Q: Which surface of the target does the binder cover? The target is a DUF6455 domain-containing protein from Roseovarius, possibly just one domain of it.

Target sequence: MTNVTFKKHADLVDRMANTLGVDLEEVMMEGRMTMDQLGDAVLSCTGCSCPGDCETWLAARQGSADEAPDYCRNADMLVRLREGKTA

Starting binder: SDRYVRRLISETEENAERIAALLRDARENPYSPAGRRELAEEIARILREAERDLGALFLILVKQRPPNPEWERIADGLMEEARVLAEELDALQ

Computed backbone of the complex, before any changes:
Amino acid sequence: MTNVTFKKHADLVDRMANTLGVDLEEVMMEGRMTMDQLGDAVLSCTGCSCPGDCETWLAARQGSADEAPDYCRNADMLVRLREGKTA
Amino acid sequence: SDRYVRRLISETEENAERIAALLRDARENPYSPAGRRELAEEIARILREAERDLGALFLILVKQRPPNPEWERIADGLMEEARVLAEELDALQ
């Protein structure tokens, strides 16, 4: 069960970032997010109690949204990154 | 880049090895209740570091183009090893 969890939540973090208009690869190349912070984002996502709601929300957005769902533990960080700030 | 992936794999392997050694020590040697608690806390700290590295690793791999199946297989194995070590930690307590 836990071996599927990291892969699923890494995918969810990537998809959430893309949906909010954050290119994590670009952010990393610009030095605004460290490798440790990238790992922390995935771990935070694994602590989410509603990954099914998250998958449904992502599917409904078709790759674009102004705000993350209220329950997303990475929302504040992703908004900061979208605004050009550090993680 | 390939350097980030190699580093994350190496660091995860090193942490997993440290945890396995500490778990073996805990099984083979007597510890006071306080000593066992401190050992379990140390193992848990190292496990969290390994899991953080795995999180970063999987996120990097999910974005790579073209995908590298060999690295994905290695990462899958490391994640399964971490899961087994976490179960062993729980059993220790």

A: It covers a mostly helical face, where the target's F6, A10, M35, L38, V42 and L43 offer nonpolar surface among charged residues such as K7, D14, E25, D36 and D40. The binder's second helix makes most of the contacts, flanked by its first and third. All structures here are computed, and the effect of each substitution is inferred from predictions rather than measured.

Q: What do G55I and R83Y do to the starting binder?

A: The variant is predicted to bind far worse, with no reliable pose. G55, in the second helix, lies just against the target's F6, G39 and V42, so a branched isoleucine may crowd that spot. R83, in the third helix, originally touches the target's T2, and its replacement could also contribute.

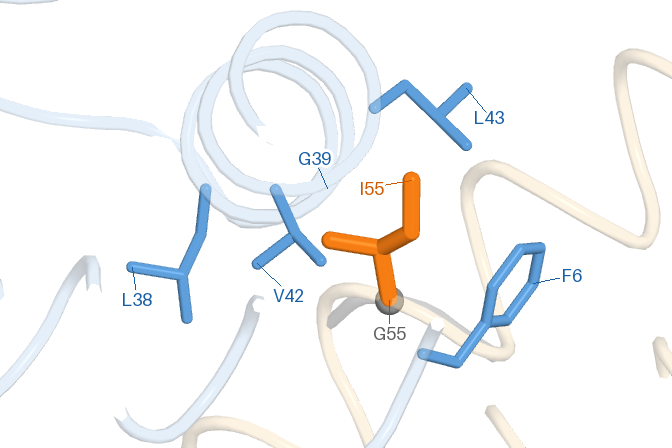
G55I laid onto the earlier pose near target F6, G39 and V42, with the old residue gray, the new one orange and the target blue. Only one of the repeated predictions is pictured each time, with dashes for its possible hydrogen bonds; the discussion ignores those that don't recur across predictions.

Q: And Y4F with L59K?

A: These are expected to hurt. The binder's L59 sits against the target's A10, V13, D14, L38 and V42. Lysine forms salt bridges with D14 and E25 but leaves A10 and V13, perhaps a poor exchange in a largely nonpolar pocket. In the first helix, F4 keeps tyrosine's contact with target M35 and adds M28 and M29.

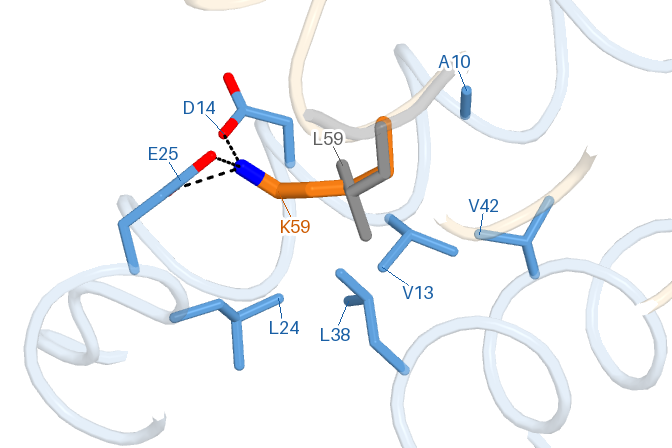
L59K among target A10, V13, D14, E25, L38 and V42.

Q: What about E51I and L59A?

A: The modelled interface deteriorates sharply. Isoleucine at 51 touches the target's F6 as glutamate does, but alanine at 59 retains only L38. Emptying the leucine's pocket is the likelier cause, though neither substitution appears alone.

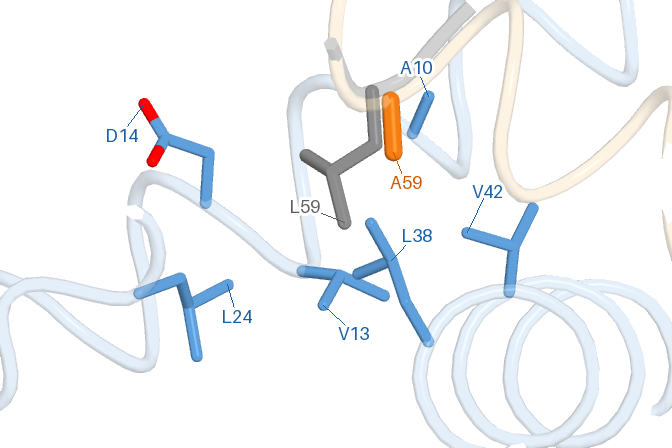
L59A facing target A10, V13, D14, L38 and V42.

Q: How do G55A and E80Q fare?

A: They are predicted to boost binding, and this variant becomes the working design. Alanine's methyl group nestles against the target's F6, G39, V42 and L43, where glycine makes only glancing contact. In the third helix, E80 grazes target N3, while Q80 has no lasting contact. Filling a small gap is a plausible benefit, but the credit cannot be divided.

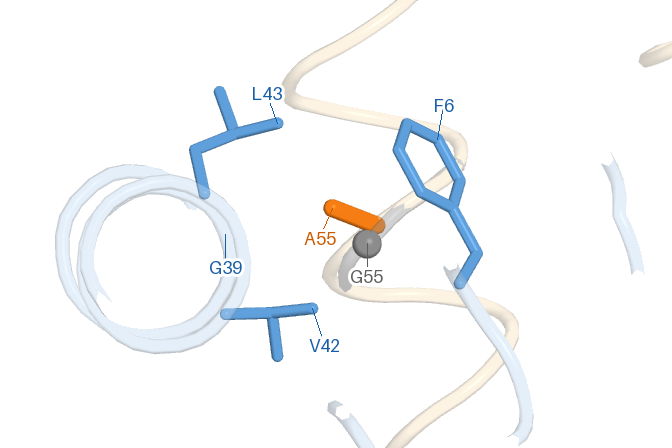
G55A beside target F6, G39, V42 and L43.

Q: Suppose that design takes Y4F and M79A.

A: The modelled interface improves, so both join the working design. F4 touches the target's M28 and M35, just as Y4 does in this background. In the third helix, alanine at 79 keeps target N3 and F6 but gives up methionine's reach to M1 and T2. The binder's E51 now meets F6 and its D76 settles against N3, so the shorter side chain may allow a closer fit.

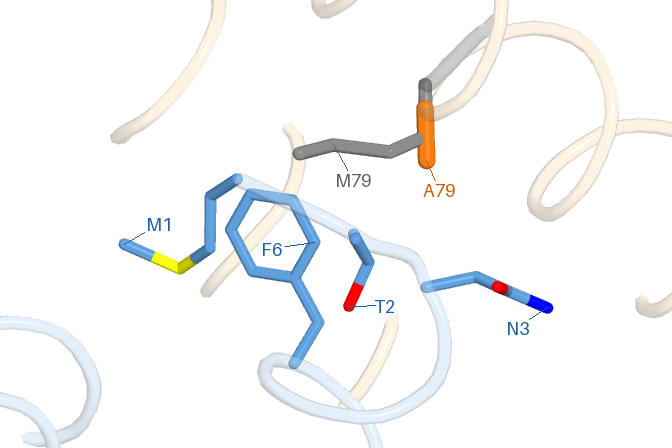
M79A near target M1, T2, N3 and F6.

Q: What happens with R52L and K63Y?

A: The pair is predicted to diminish binding. Leucine at 52 covers the same target residues as arginine but cannot form its salt bridges to D36 and D40. Tyrosine at 63 trades lysine's salt bridge to target D14 for a hydrogen bond. Removing positive charge from both acidic patches probably costs more than tyrosine's new contacts with L24 and M28 return.

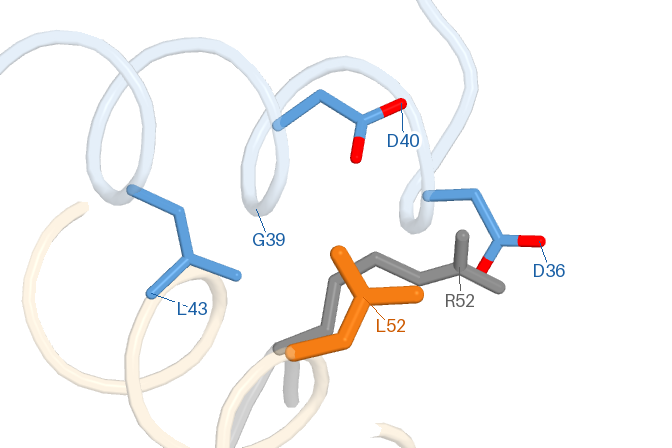
R52L against target D36, G39, D40 and L43.

Q: And R7D with L8V, in the first helix?

A: This variant is predicted to bind worse. The binder's R7 and L8 both rest on the target's M35. Aspartate loses steady contact and valine only brushes it, suggesting that this methionine needs longer side chains to cover it.

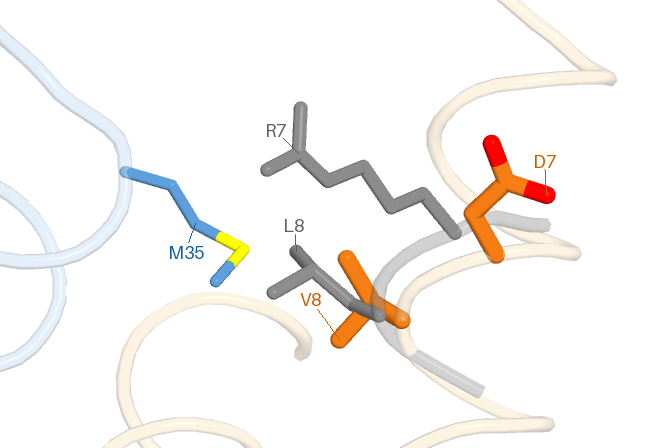
R7D and L8V beside target M35.

Q: What comes of L54W and V62R?

A: They are expected to hurt badly. Tryptophan at 54 stays on the target's F6, and arginine at 62 keeps valine's contacts with A10 and D11 while adding a salt bridge to D11. However, the binder's A79 leaves N3 and F6, and its D76 no longer rests against N3. The added bulk may push the third helix away.

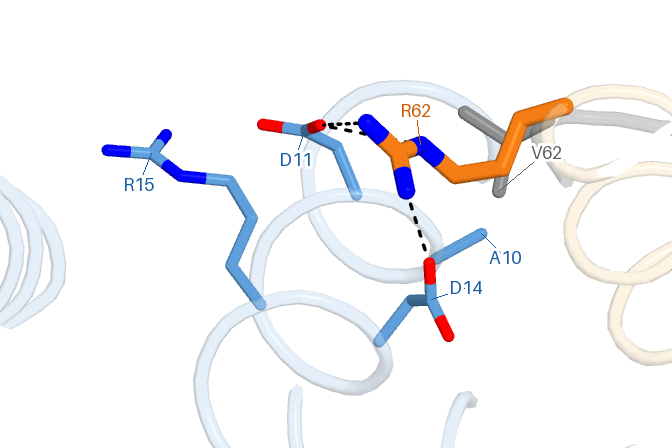
V62R near target A10, D11, D14 and R15.

Q: How about R52N and A55H?

A: That combination is predicted to be very harmful, and the binder has no dependable placement. Asparagine lacks the charge that pairs R52 with the target's D36 and D40, while histidine may be too large for alanine's niche by G39.

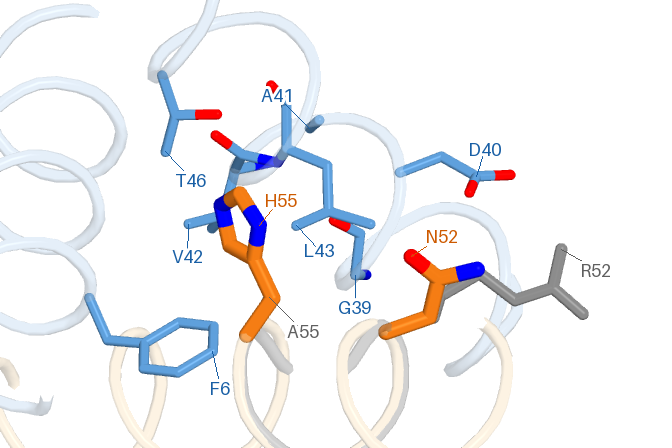
A55H and R52N laid onto the earlier pose near target F6, G39, D40, V42 and L43.

Q: What do R52K and I60T do?

A: The modelled interface deteriorates. Lysine preserves the salt bridges to the target's D36 and D40, whereas threonine at 60 scarcely reaches L38, which isoleucine covers. Lost nonpolar contact may be responsible, although lysine could also be an imperfect stand-in for arginine.

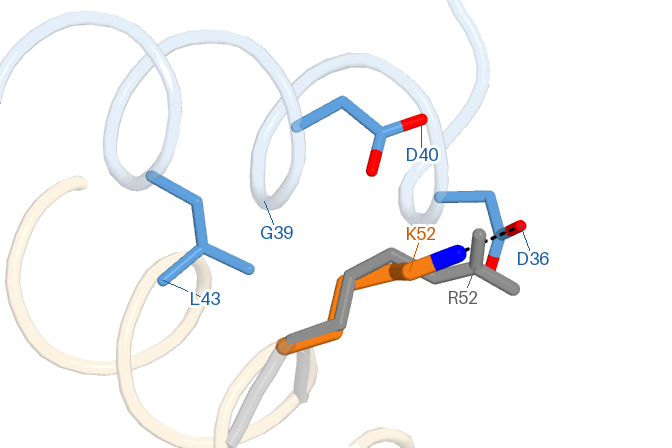
R52K facing target D36, G39, D40 and L43.

Q: And R52H with D76M?

A: These are predicted to diminish binding. Histidine hydrogen-bonds to the target's D36 backbone and to D40, but arginine's salt bridges are gone. Methionine at 76 still touches target N3, without aspartate's hydrogen bond to it or salt bridge to K7. Either lost charge pairing could matter.

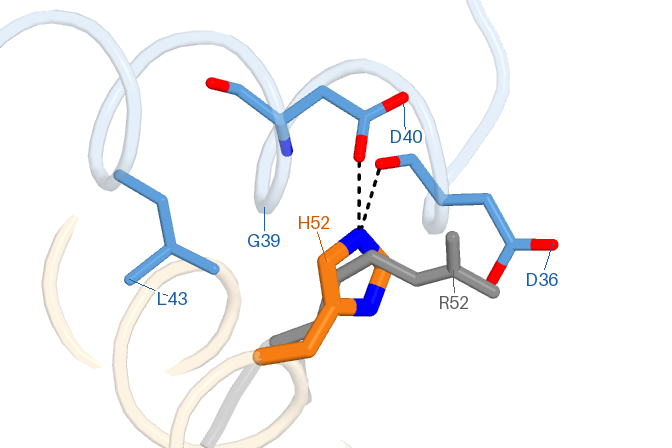
R52H beside target D36, G39, D40 and L43.

Q: What follows from A55V and A79Q?

A: The variant is predicted to bind much worse, and no convincing pose emerges. Both alanines lie against the target's F6, so enlarging them may keep the helices from seating. Valine also suits a helix less well than alanine.

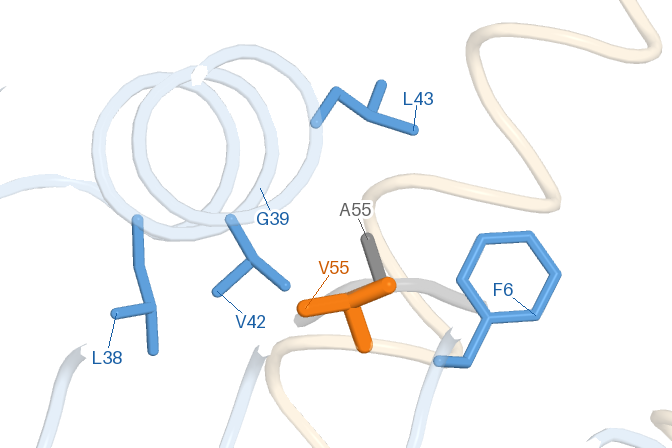
A55V among target F6, L38, G39, V42 and L43.

Q: What about A56V and F58I?

A: A large loss of binding is predicted. Valine at 56 adds the target's M35 to alanine's contact with L38, while isoleucine at 58 keeps F6 and K7 but loses N3. The binder's A55 also leaves G39, and its L59 leaves D14 and V42, as though the branched side chains shift the central helix.

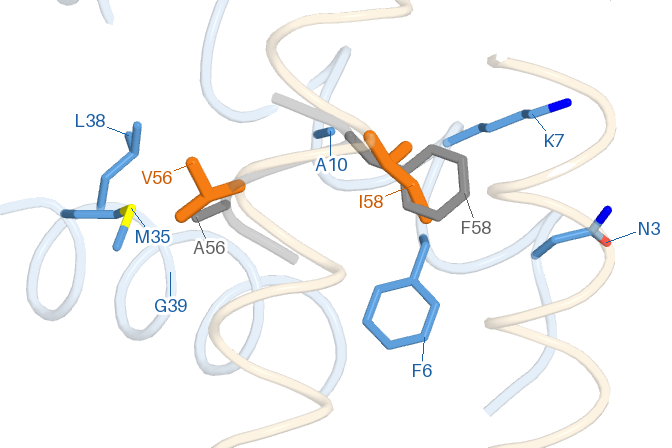
F58I and A56V near target N3, F6, K7, M35 and L38.

Q: And A55R together with F58L?

A: They are expected to hurt severely, leaving no trustworthy pose. Arginine puts a long, charged chain into alanine's small nonpolar niche, and leucine removes the aromatic ring lying against the target's N3, F6 and K7. Crowding at 55 is plausible, but the two effects cannot be separated.

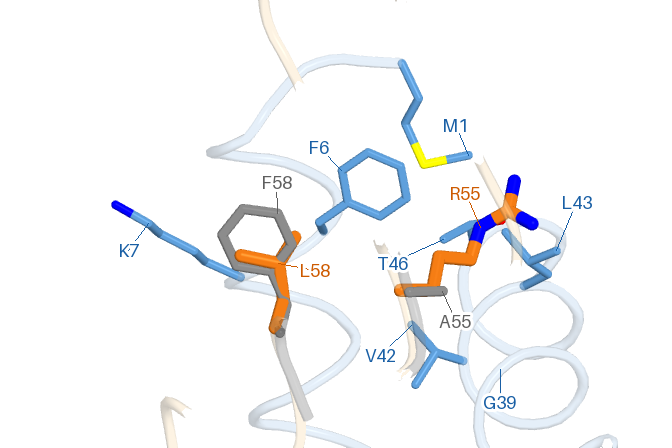
A55R and F58L laid onto the earlier pose near target F6, K7, G39, V42 and L43.

Q: How do A55Y and D76N turn out?

A: The modelled interface deteriorates greatly. Tyrosine keeps alanine's target neighbours and reaches T46, but the binder's R52 loses L43, F58 loses N3 and L59 loses A10, so the ring may act as a wedge. Asparagine at 76 also forfeits the salt bridge to target K7 and only skims N3.

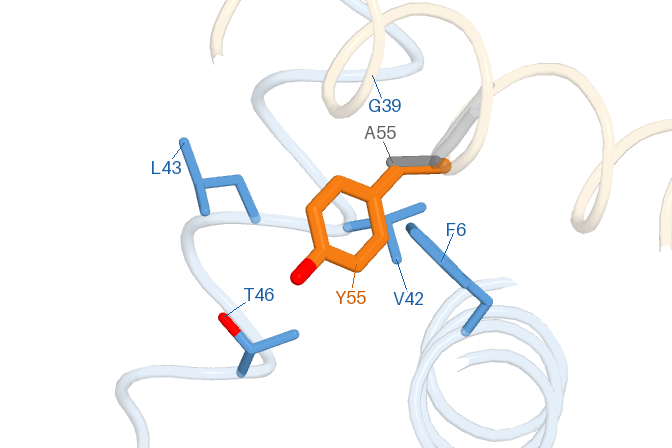
A55Y against target F6, G39, V42, L43 and T46.

Q: What about F4Y and A55G?

A: Together they are predicted to be harmless, with about the same result, and the working design stays. Tyrosine touches the target's M28 and M35 as phenylalanine does, while glycine returns to faint contact with F6, G39 and V42. Unless the two offset each other, alanine's methyl is dispensable here, and the earlier gains may owe more to M79A and E80Q.

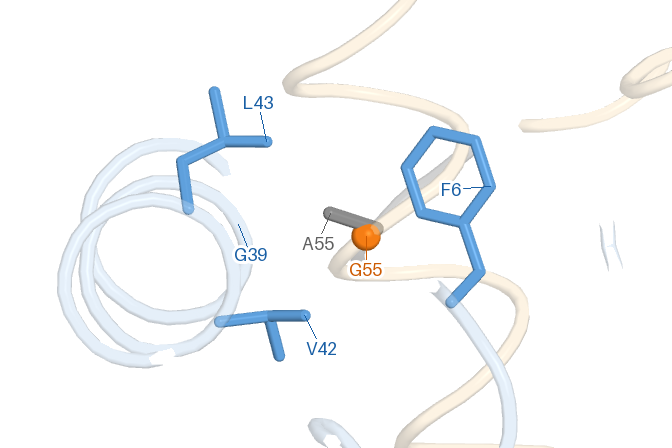
A55G beside target F6, G39, V42 and L43.

Q: And A56H with F58Y?

A: This variant is predicted to bind far worse. Histidine at 56 touches the target's M35 as well as L38, but the binder's L8 and I60 lose those residues, respectively, suggesting that it displaces them. Tyrosine at 58 keeps F6 and K7 while losing N3, and may share the blame.

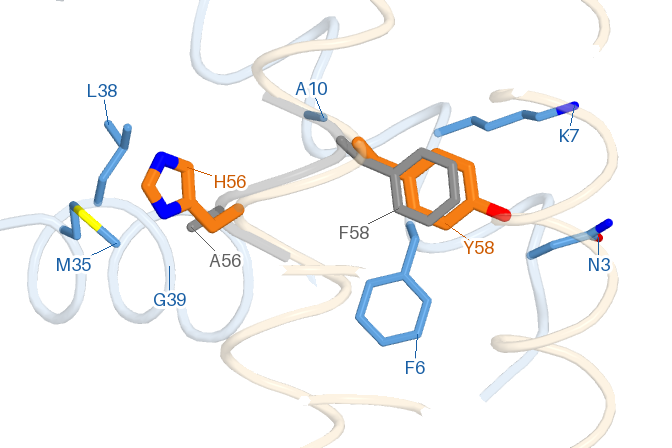
F58Y and A56H near target N3, F6, K7, M35 and L38.

Q: Which design is best overall?

A: The working design, carrying Y4F, G55A, M79A and E80Q. It has a confidently modelled interface and is predicted to bind far better than the start.

Final binder: SDRFVRRLISETEENAERIAALLRDARENPYSPAGRRELAEEIARILREAERDLAALFLILVKQRPPNPEWERIADGLAQEARVLAEELDALQ

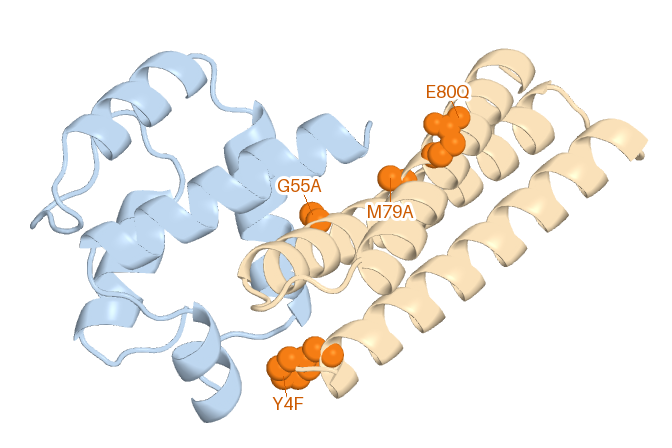
The final complex, with the target pale blue, the binder pale orange and the changed side chains as orange spheres.

Q: What does this target want from a binder?

A: The predictions favor a close-fitting central helix, with alanine or glycine at 55, alanine at 56, phenylalanine at 58 against the target's F6, leucine at 59 in the pocket by A10, L38 and V42, and isoleucine at 60 on L38. On the flanks, they favor alanine at 79, and F4 or Y4 with R7 and L8 over target M35. Around this core, they favor the binder's R52 paired with D36 and D40, K63 with D14, and D76 with K7.

Since substitutions come in pairs, each preference is an inference. The predictions argue most consistently against anything larger than alanine at 55, and also against bulk at 56, shrinking or charging 59, and giving up those salt bridges. Extra contacts appear to be worth little when they unseat their neighbours.